Researcher: What surface of the target does this nanobody cover?

Modeller: It covers a strand surface of Immunity protein 10, from Gammaproteobacteria, along with nearby loops and an acidic stretch. The complexes are modelled, so every structure and binding outcome is a prediction, not a measurement.

Researcher: The target sequence is: MGTFAFEAKSVAIEQPVGEFHLVGFADSEFNTNIYLMLQRALEFDDQDVELGMDTYHVEWCGQESSGYGGISQFVLKTNCAEITFSPNTAETLDGLVRLFISFQLSPSEHLALRAALTSIFEGSGCLVVAGA

The starting binder is: EVQLVESGGRLVRTGGSLRLSCAASGLTSNFYNMSWFRQAPGKEREVVADIDPFGRQTWHADFVKGRFTISRDNAKNTVYLQMNSLKPEDTAVYYCARTFPFGSRYYIHWGQGTQVTVSS

This is the structural model for those sequences.
């Protein structure tokens, strides 16, 4: 049951206020129904560590479907991403187990996406960069 | 550079209505929350209302619930605060903010502020 696919017409790769990484995939630029947002602070303080917030944050289509960590594999391909969530995280994300996101990016945008995801998933071991 | 500019603040009588606007420029995406805060003289800024990316969910503080409504128009890069049934206690500088509510620290990019004054 928890498999979903969408085309991201909007892909955001940002470092807002110079304080954290943000990668976003949305089905539309303005009238968005479906989105995945990944965020990670550039630095963690002691409170982040104590609260288990010393990793990336995942939001799926609303703040009610969000949490820290929980991607068991993120396969980045040239024109798509294939994402698998752990069972506990899938429950938090409204039952989402597998997510397929297609997109069209220039080579420079794809390099930026790869770099941002490398930073977001640092230490998590879930990112796989693959051809096609 | 992202800039947030509020407008619409003015003097109104108790029971009156205002609509505040916050125009954003320099945005590269809509992946952020927008919030309204207010700061009365001598007090700390307090959150009034929040709206998630793309306008799907909203939150309002109890002291304004039923009177204020946040909304956003992402095509115009603008967020609004409709304020009805205004009270003298609502007198404050109102700020819009681009916010990122995750981690132990909230990241907030402030607008310039607009003065709302509610007379008896």
């Amino acid at each position: 049951m928890g498999t979903f696919a969408f085309e991201a017409k909007s892909v955001a790769i940002e470092q807002p206020v110079g304080e954290f990484h943000l990668v976003g995939f949305a089905d539309s630029e303005f009238n968005t129904n479906i989105y995945l947002m990944l965020q990670r602070a550039l630095e963690f303080d002691d409170q982040d560590v104590e609260l288990g917030m010393d990793t990336y944050h995942v939001e799926w289509c609303g703040q009610e479907s969000s949490g820290y960590g929980g991607i068991s594999q993120f396969v980045l391909k040239t024109n798509c991403a294939e994402i698998t969530f752990s069972p506990n995280t899938a429950e938090t994300l409204d039952g989402l187990v597998r997510l397929f996101i297609s997109f069209q990016l220039s080579p420079s945008e794809h390099l930026a996406l790869r770099a941002a995801l490398t930073s977001i998933f640092e230490g998590s071991g879930c990112l796989v960069v693959a051809g096609a | 550079e992202v800039q947030l500019v509020e407008s619409g603040g003015r003097l109104v009588r108790t029971g009156g209505s205002l609509r505040l606007s916050c125009a954003a420029s320099g945005l590269t995406s809509n992946f952020y929350n927008m919030s309204w805060f207010r700061q009365a003289p001598g007090k700390e800024r307090e959150v009034v209302a929040d709206i998630d990316p793309f306008g799907r969910q909203t939150w309002h503080a109890d002291f304004v619930k039923g009177r204020f409504t946040i909304s956003r128009d992402n095509a115009k890069n603008t967020v609004y605060l409709q304020m009805n049934s205004l009270k003298p206690e609502d007198t404050a500088v109102y700020y819009c903010a681009r916010t990122f509510p995750f981690g132990s620290r909230y990241y907030i990019h402030w607008g310039q502020g607009t003065q709302v004054t509610v007379s008896s």

Numbering runs sequentially along each chain, not by an antibody scheme. I only have budget for swaps that improve binding. Does F54T qualify?

Modeller: It doesn't; predicted binding drops sharply. Either side chain at this CDR2 position rests against target T32 and Y35, so the contacts alone don't explain it. Perhaps small, polar threonine covers the tyrosine ring poorly.

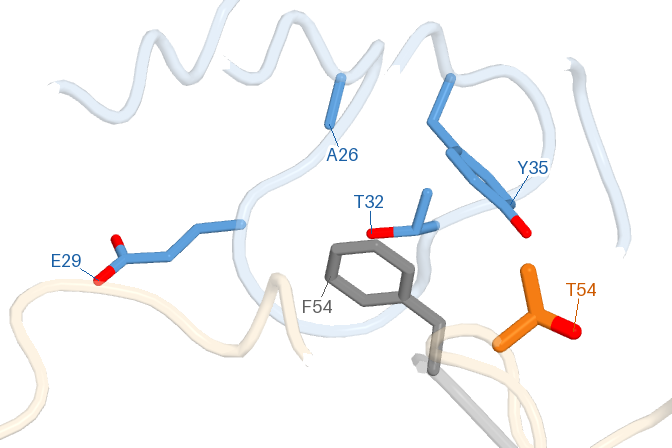
Binder F54T near target T32 and Y35, with the old side chain gray, the new one orange and target residues blue. Here and below, any dashes link polar atoms that lie close in one sampled model; the description keeps to bonds found in a majority of the models.

Researcher: Does the F100W variant bind more tightly than the running best?

Modeller: Yes, it is predicted to, and the swap is kept. In CDR3, phenylalanine lies against target P16, F20 and L22, while tryptophan meets F20 and Q39. Its broader ring may fill this largely nonpolar site better.

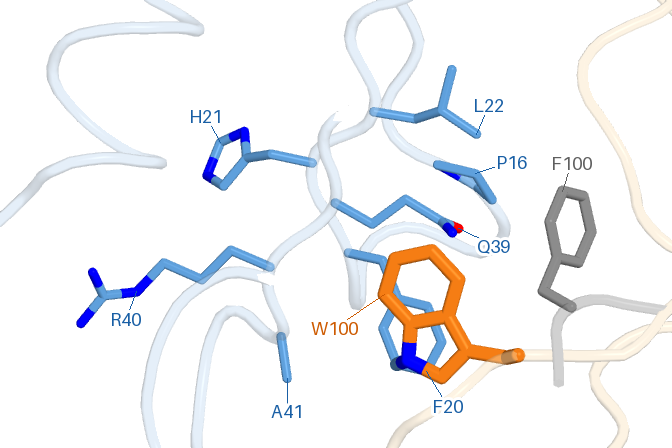
Binder F100W among target P16, F20, L22 and Q39.

Researcher: True or false: relative to the running best, S104R favors binding.

Modeller: True in the model, and it carries forward. This CDR3 serine hydrogen-bonds to target D45. Arginine forms salt bridges with target D45 and D48, hydrogen-bonds to Q47, lies along Q47 and M53, and makes a backbone hydrogen bond to Y68. A long, positive side chain seems to suit this acidic patch.

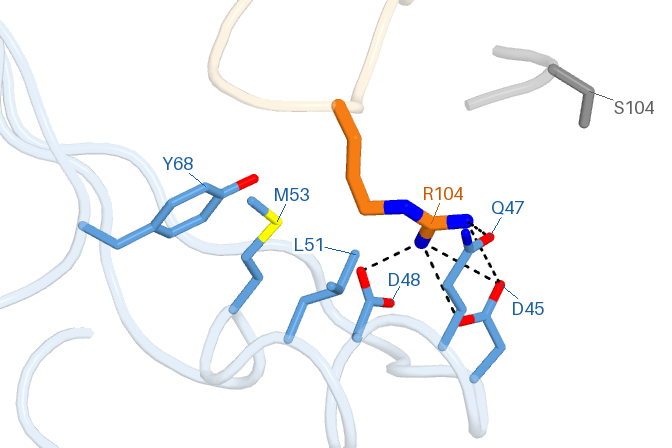
Binder S104R near target D45, Q47, D48 and M53, with the old binder laid onto the new pose.

Researcher: How does F102T change engagement with the target?

Modeller: It weakens predicted engagement, so F102 stays in CDR3. The ring touches target F20, Q39 and H57. Threonine keeps the latter two and hydrogen-bonds to Q39, but loses F20, while binder R104 loses its backbone bond to target Y68. The new bond apparently cannot replace the aromatic packing.

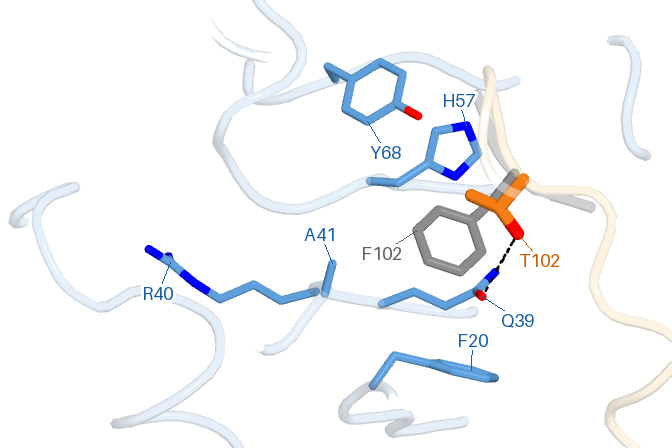
Binder F102T beside target F20, Q39 and H57.

Researcher: Is P101D good or bad news for binding?

Modeller: Bad news: predicted binding is far weaker. This CDR3 proline only grazes target Q63, whereas aspartate makes a backbone hydrogen bond to it. The backbone bond to target Y68 also passes from binder R104 to F102. That hardly explains the loss; proline may brace the loop, or negative charge may be unwelcome on this acidic target.

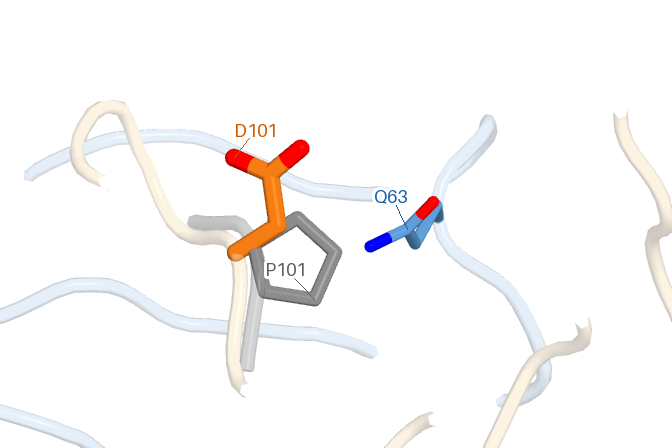
Binder P101D beside target Q63.

Researcher: Describe how the F54V variant binds compared with the running best.

Modeller: About equally in the prediction, so F54 stays. Valine keeps the contacts with target T32 and Y35. It is shaped like threonine, which suggests that the trouble in the first step is polarity more than size.

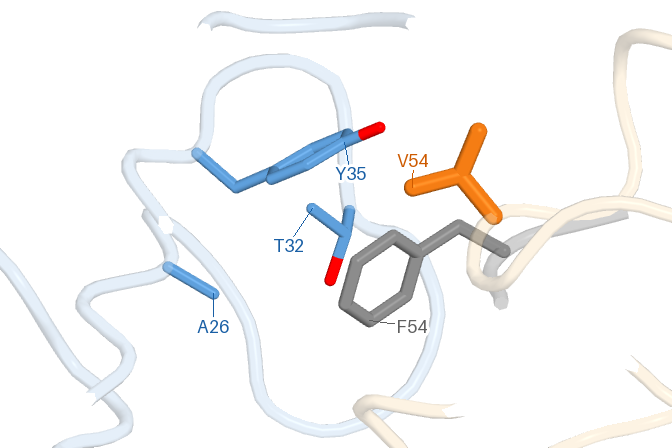
Binder F54V near target A26, T32 and Y35.

Researcher: Does F31V qualify for my budget?

Modeller: It doesn't; computed binding falls steeply. In CDR1, F31 nestles among target A12, L22, G24, F25, A26, Y35 and M37. The variant has no reliable pose, so its contacts are unknown, but valine is probably too short to fill that hydrophobic patch.

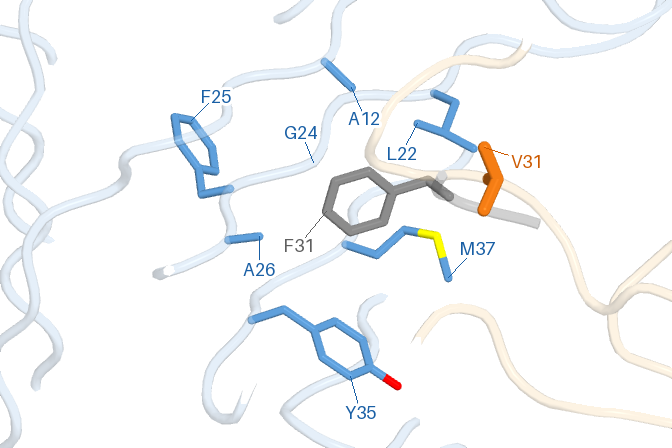
Binder F31V laid onto the earlier design's pose, near target A12, L22, Y35 and M37.

Researcher: Does the W100F variant bind more tightly than the running best?

Modeller: No; predicted binding is weaker. Tryptophan now touches target P16, V17 and F20. Phenylalanine trades V17 for L22, and binder S29 picks up target A12. The larger ring is favored in both directions, though its exact neighbors vary.

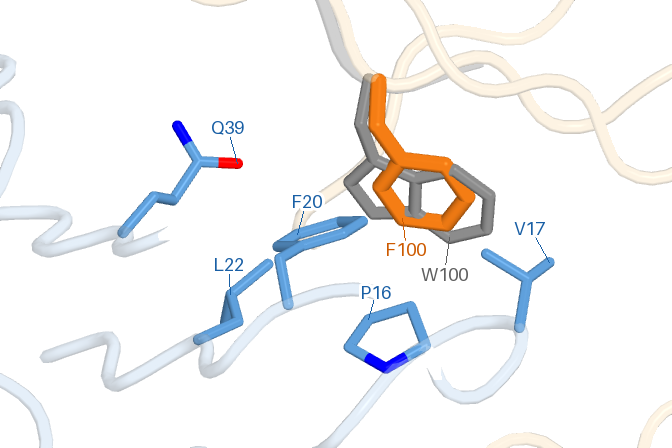
Binder W100F among target P16, V17, F20 and L22.

Researcher: True or false: N30H, P53V and F54T together favor binding.

Modeller: True, as modelled, and all three enter the running best. In CDR1, histidine keeps asparagine's hydrogen bond to the target E29 backbone and adds packing against target F30. In CDR2, valine reaches target Y35 where proline has no lasting contact, and threonine still meets T32 and Y35. V53 may supply nonpolar cover that F54T alone lacks, but this step cannot assign credit.

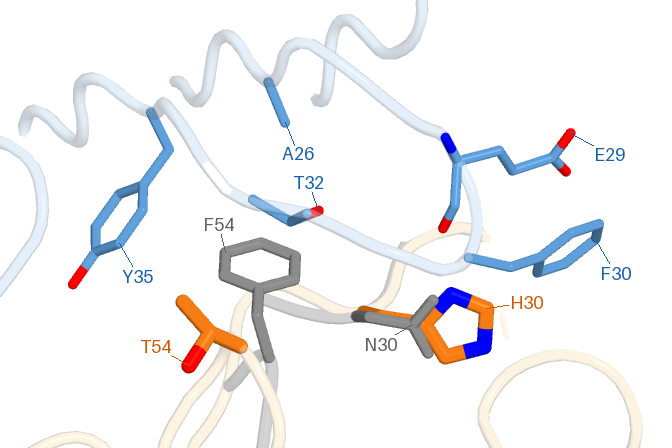
Binder F54T and N30H near target E29, F30, T32 and Y35.

Researcher: How does Y107L change engagement?

Modeller: It greatly weakens modelled engagement. This CDR3 tyrosine lies across target V17, E19 and F20, while leucine finds no stable partner. Contacts rearrange elsewhere too: binder H30 gains a hydrogen bond to target T32, but binder F31 loses target L22, and binder G103 its backbone bond to target H57. The ring's reach probably helps seat the loop.

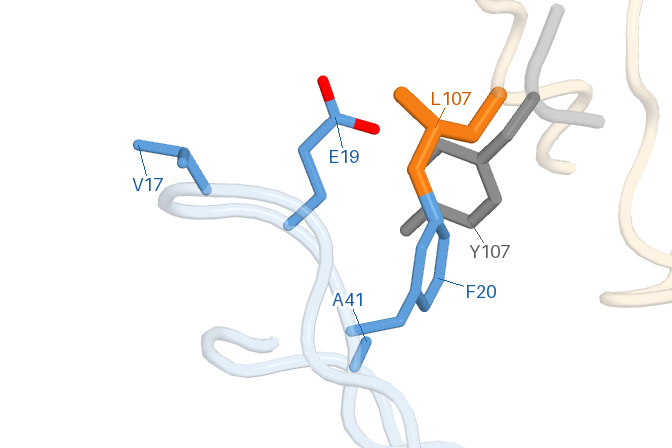
Binder Y107L near target V17, E19 and F20.

Researcher: Are T28L, F31M and R105F together good or bad news?

Modeller: Bad news: expected binding is much weaker, and the pose shifts. In CDR1, leucine trades threonine's hydrogen bond to target E14 for contact with A12, and methionine retains only target G24 and A26 from the ring's patch. In CDR3, R105F gives up a salt bridge to target D48 and a hydrogen bond to the E43 backbone, with no steady replacement. Any of these could contribute.

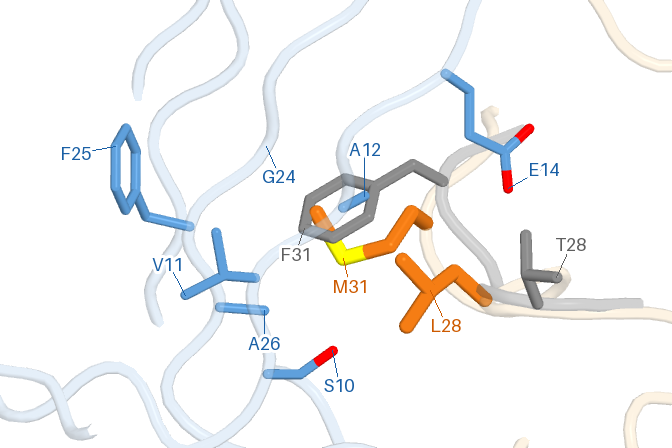
Binder F31M and T28L near target A12, E14, G24 and A26.

Researcher: Describe how a variant with H30N, T54F and R104S binds.

Modeller: More weakly than the running best, by prediction. Asparagine loses target F30, while phenylalanine keeps T32 and Y35. Serine hydrogen-bonds to target D45 and D48 in place of arginine's salt bridges, and binder R105 also loses its bridge to D48. Lost charge pairing fits the earlier S104R step, though these swaps aren't separated here.

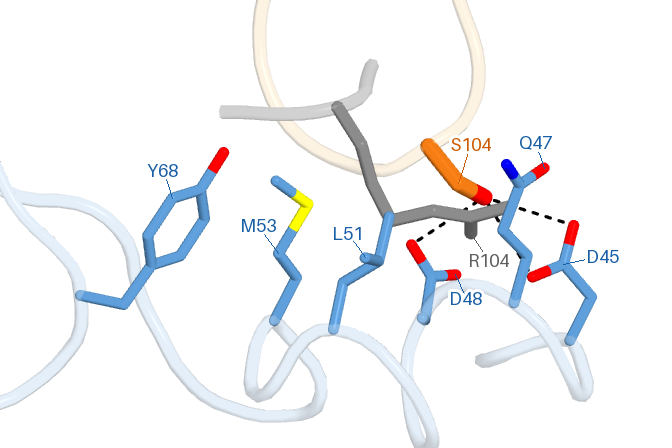
Binder R104S near target D45, Q47, D48 and M53.

Researcher: Does combining F31V, P101G and I108L qualify for the budget?

Modeller: It doesn't; predicted binding plunges, and no dependable pose emerges. In the running best, CDR3's P101 only brushes target E59 and Q63, and its I108 brushes target V17. Removing the F31 ring from its hydrophobic patch is very costly alone and may suffice, so the other swaps can't be judged.

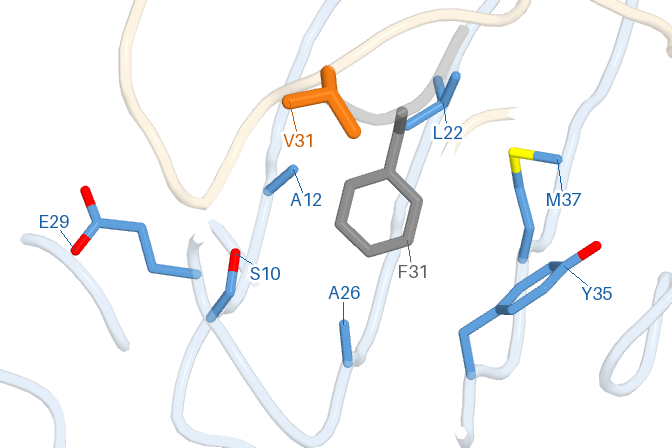
Binder F31V laid onto the earlier design's pose, near target A12, A26, Y35 and M37.

Researcher: With T54S, R105L and Y107L, does the binder hold more tightly?

Modeller: No; computed binding is far weaker, and the pose moves. Serine keeps target T32 but loses Y35. Neither leucine holds a contact, so arginine's links to target E43 and D48 vanish along with tyrosine's to V17, E19 and F20. Y107L alone is already damaging, leaving the others' share uncertain.

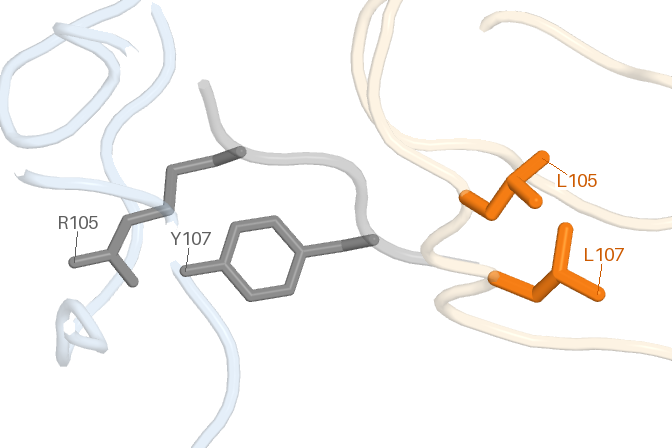
Binder R105L and Y107L, with the old binder laid onto the new pose and no target residue close enough to draw.

Researcher: True or false: R56K favors binding.

Modeller: False; predicted binding is essentially unaffected, so R56 stays. This CDR2 arginine touches target N33 and hydrogen-bonds to both it and the T32 backbone. Lysine keeps only the N33 bond, suggesting the other contacts add little.

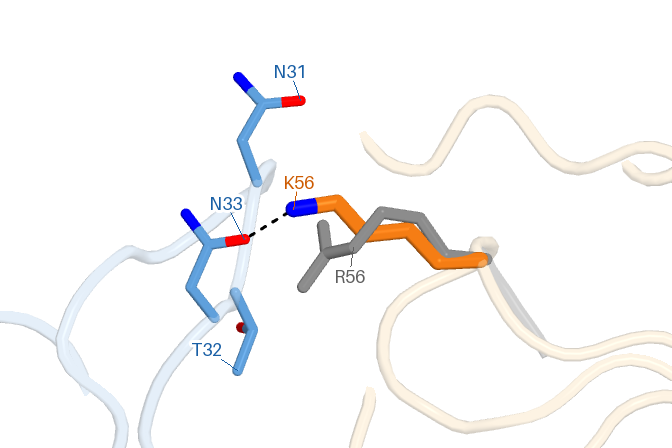
Binder R56K near target N31, T32 and N33.

Researcher: Which design is best overall?

Modeller: The one carrying N30H, P53V, F54T, F100W and S104R. It is predicted to bind far better than the start, with a confidently modelled interface.

Its sequence is: EVQLVESGGRLVRTGGSLRLSCAASGLTSHFYNMSWFRQAPGKEREVVADIDVTGRQTWHADFVKGRFTISRDNAKNTVYLQMNSLKPEDTAVYYCARTWPFGRRYYIHWGQGTQVTVSS

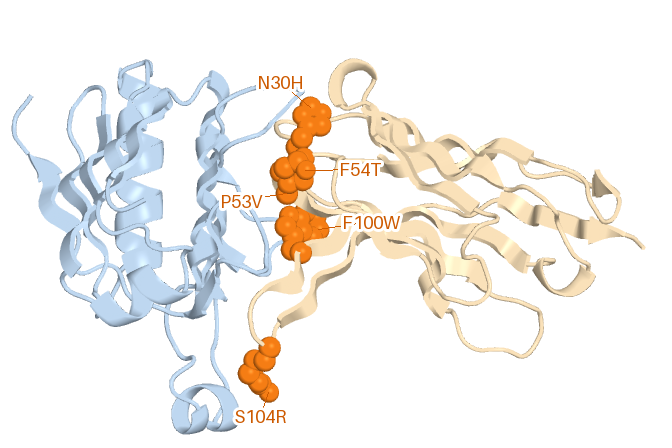
The final complex, with the target pale blue, the binder pale orange and side chains that differ from the start as orange spheres.

Researcher: What does this target want from a binder?

Modeller: The predictions favor aromatic rings on its nonpolar surfaces: binder F31 on the strand patch, and W100, F102 and Y107 around target F20. They favor arginine at binder 104 against target D45 and D48, with binder R105 plausibly helping, and proline at 101. Binder H30, V53 and T54 are favored as a set, while 56 tolerates lysine. They argue against shrinking those aromatic anchors, putting aspartate at 101, or placing threonine at 54 without its companion swaps.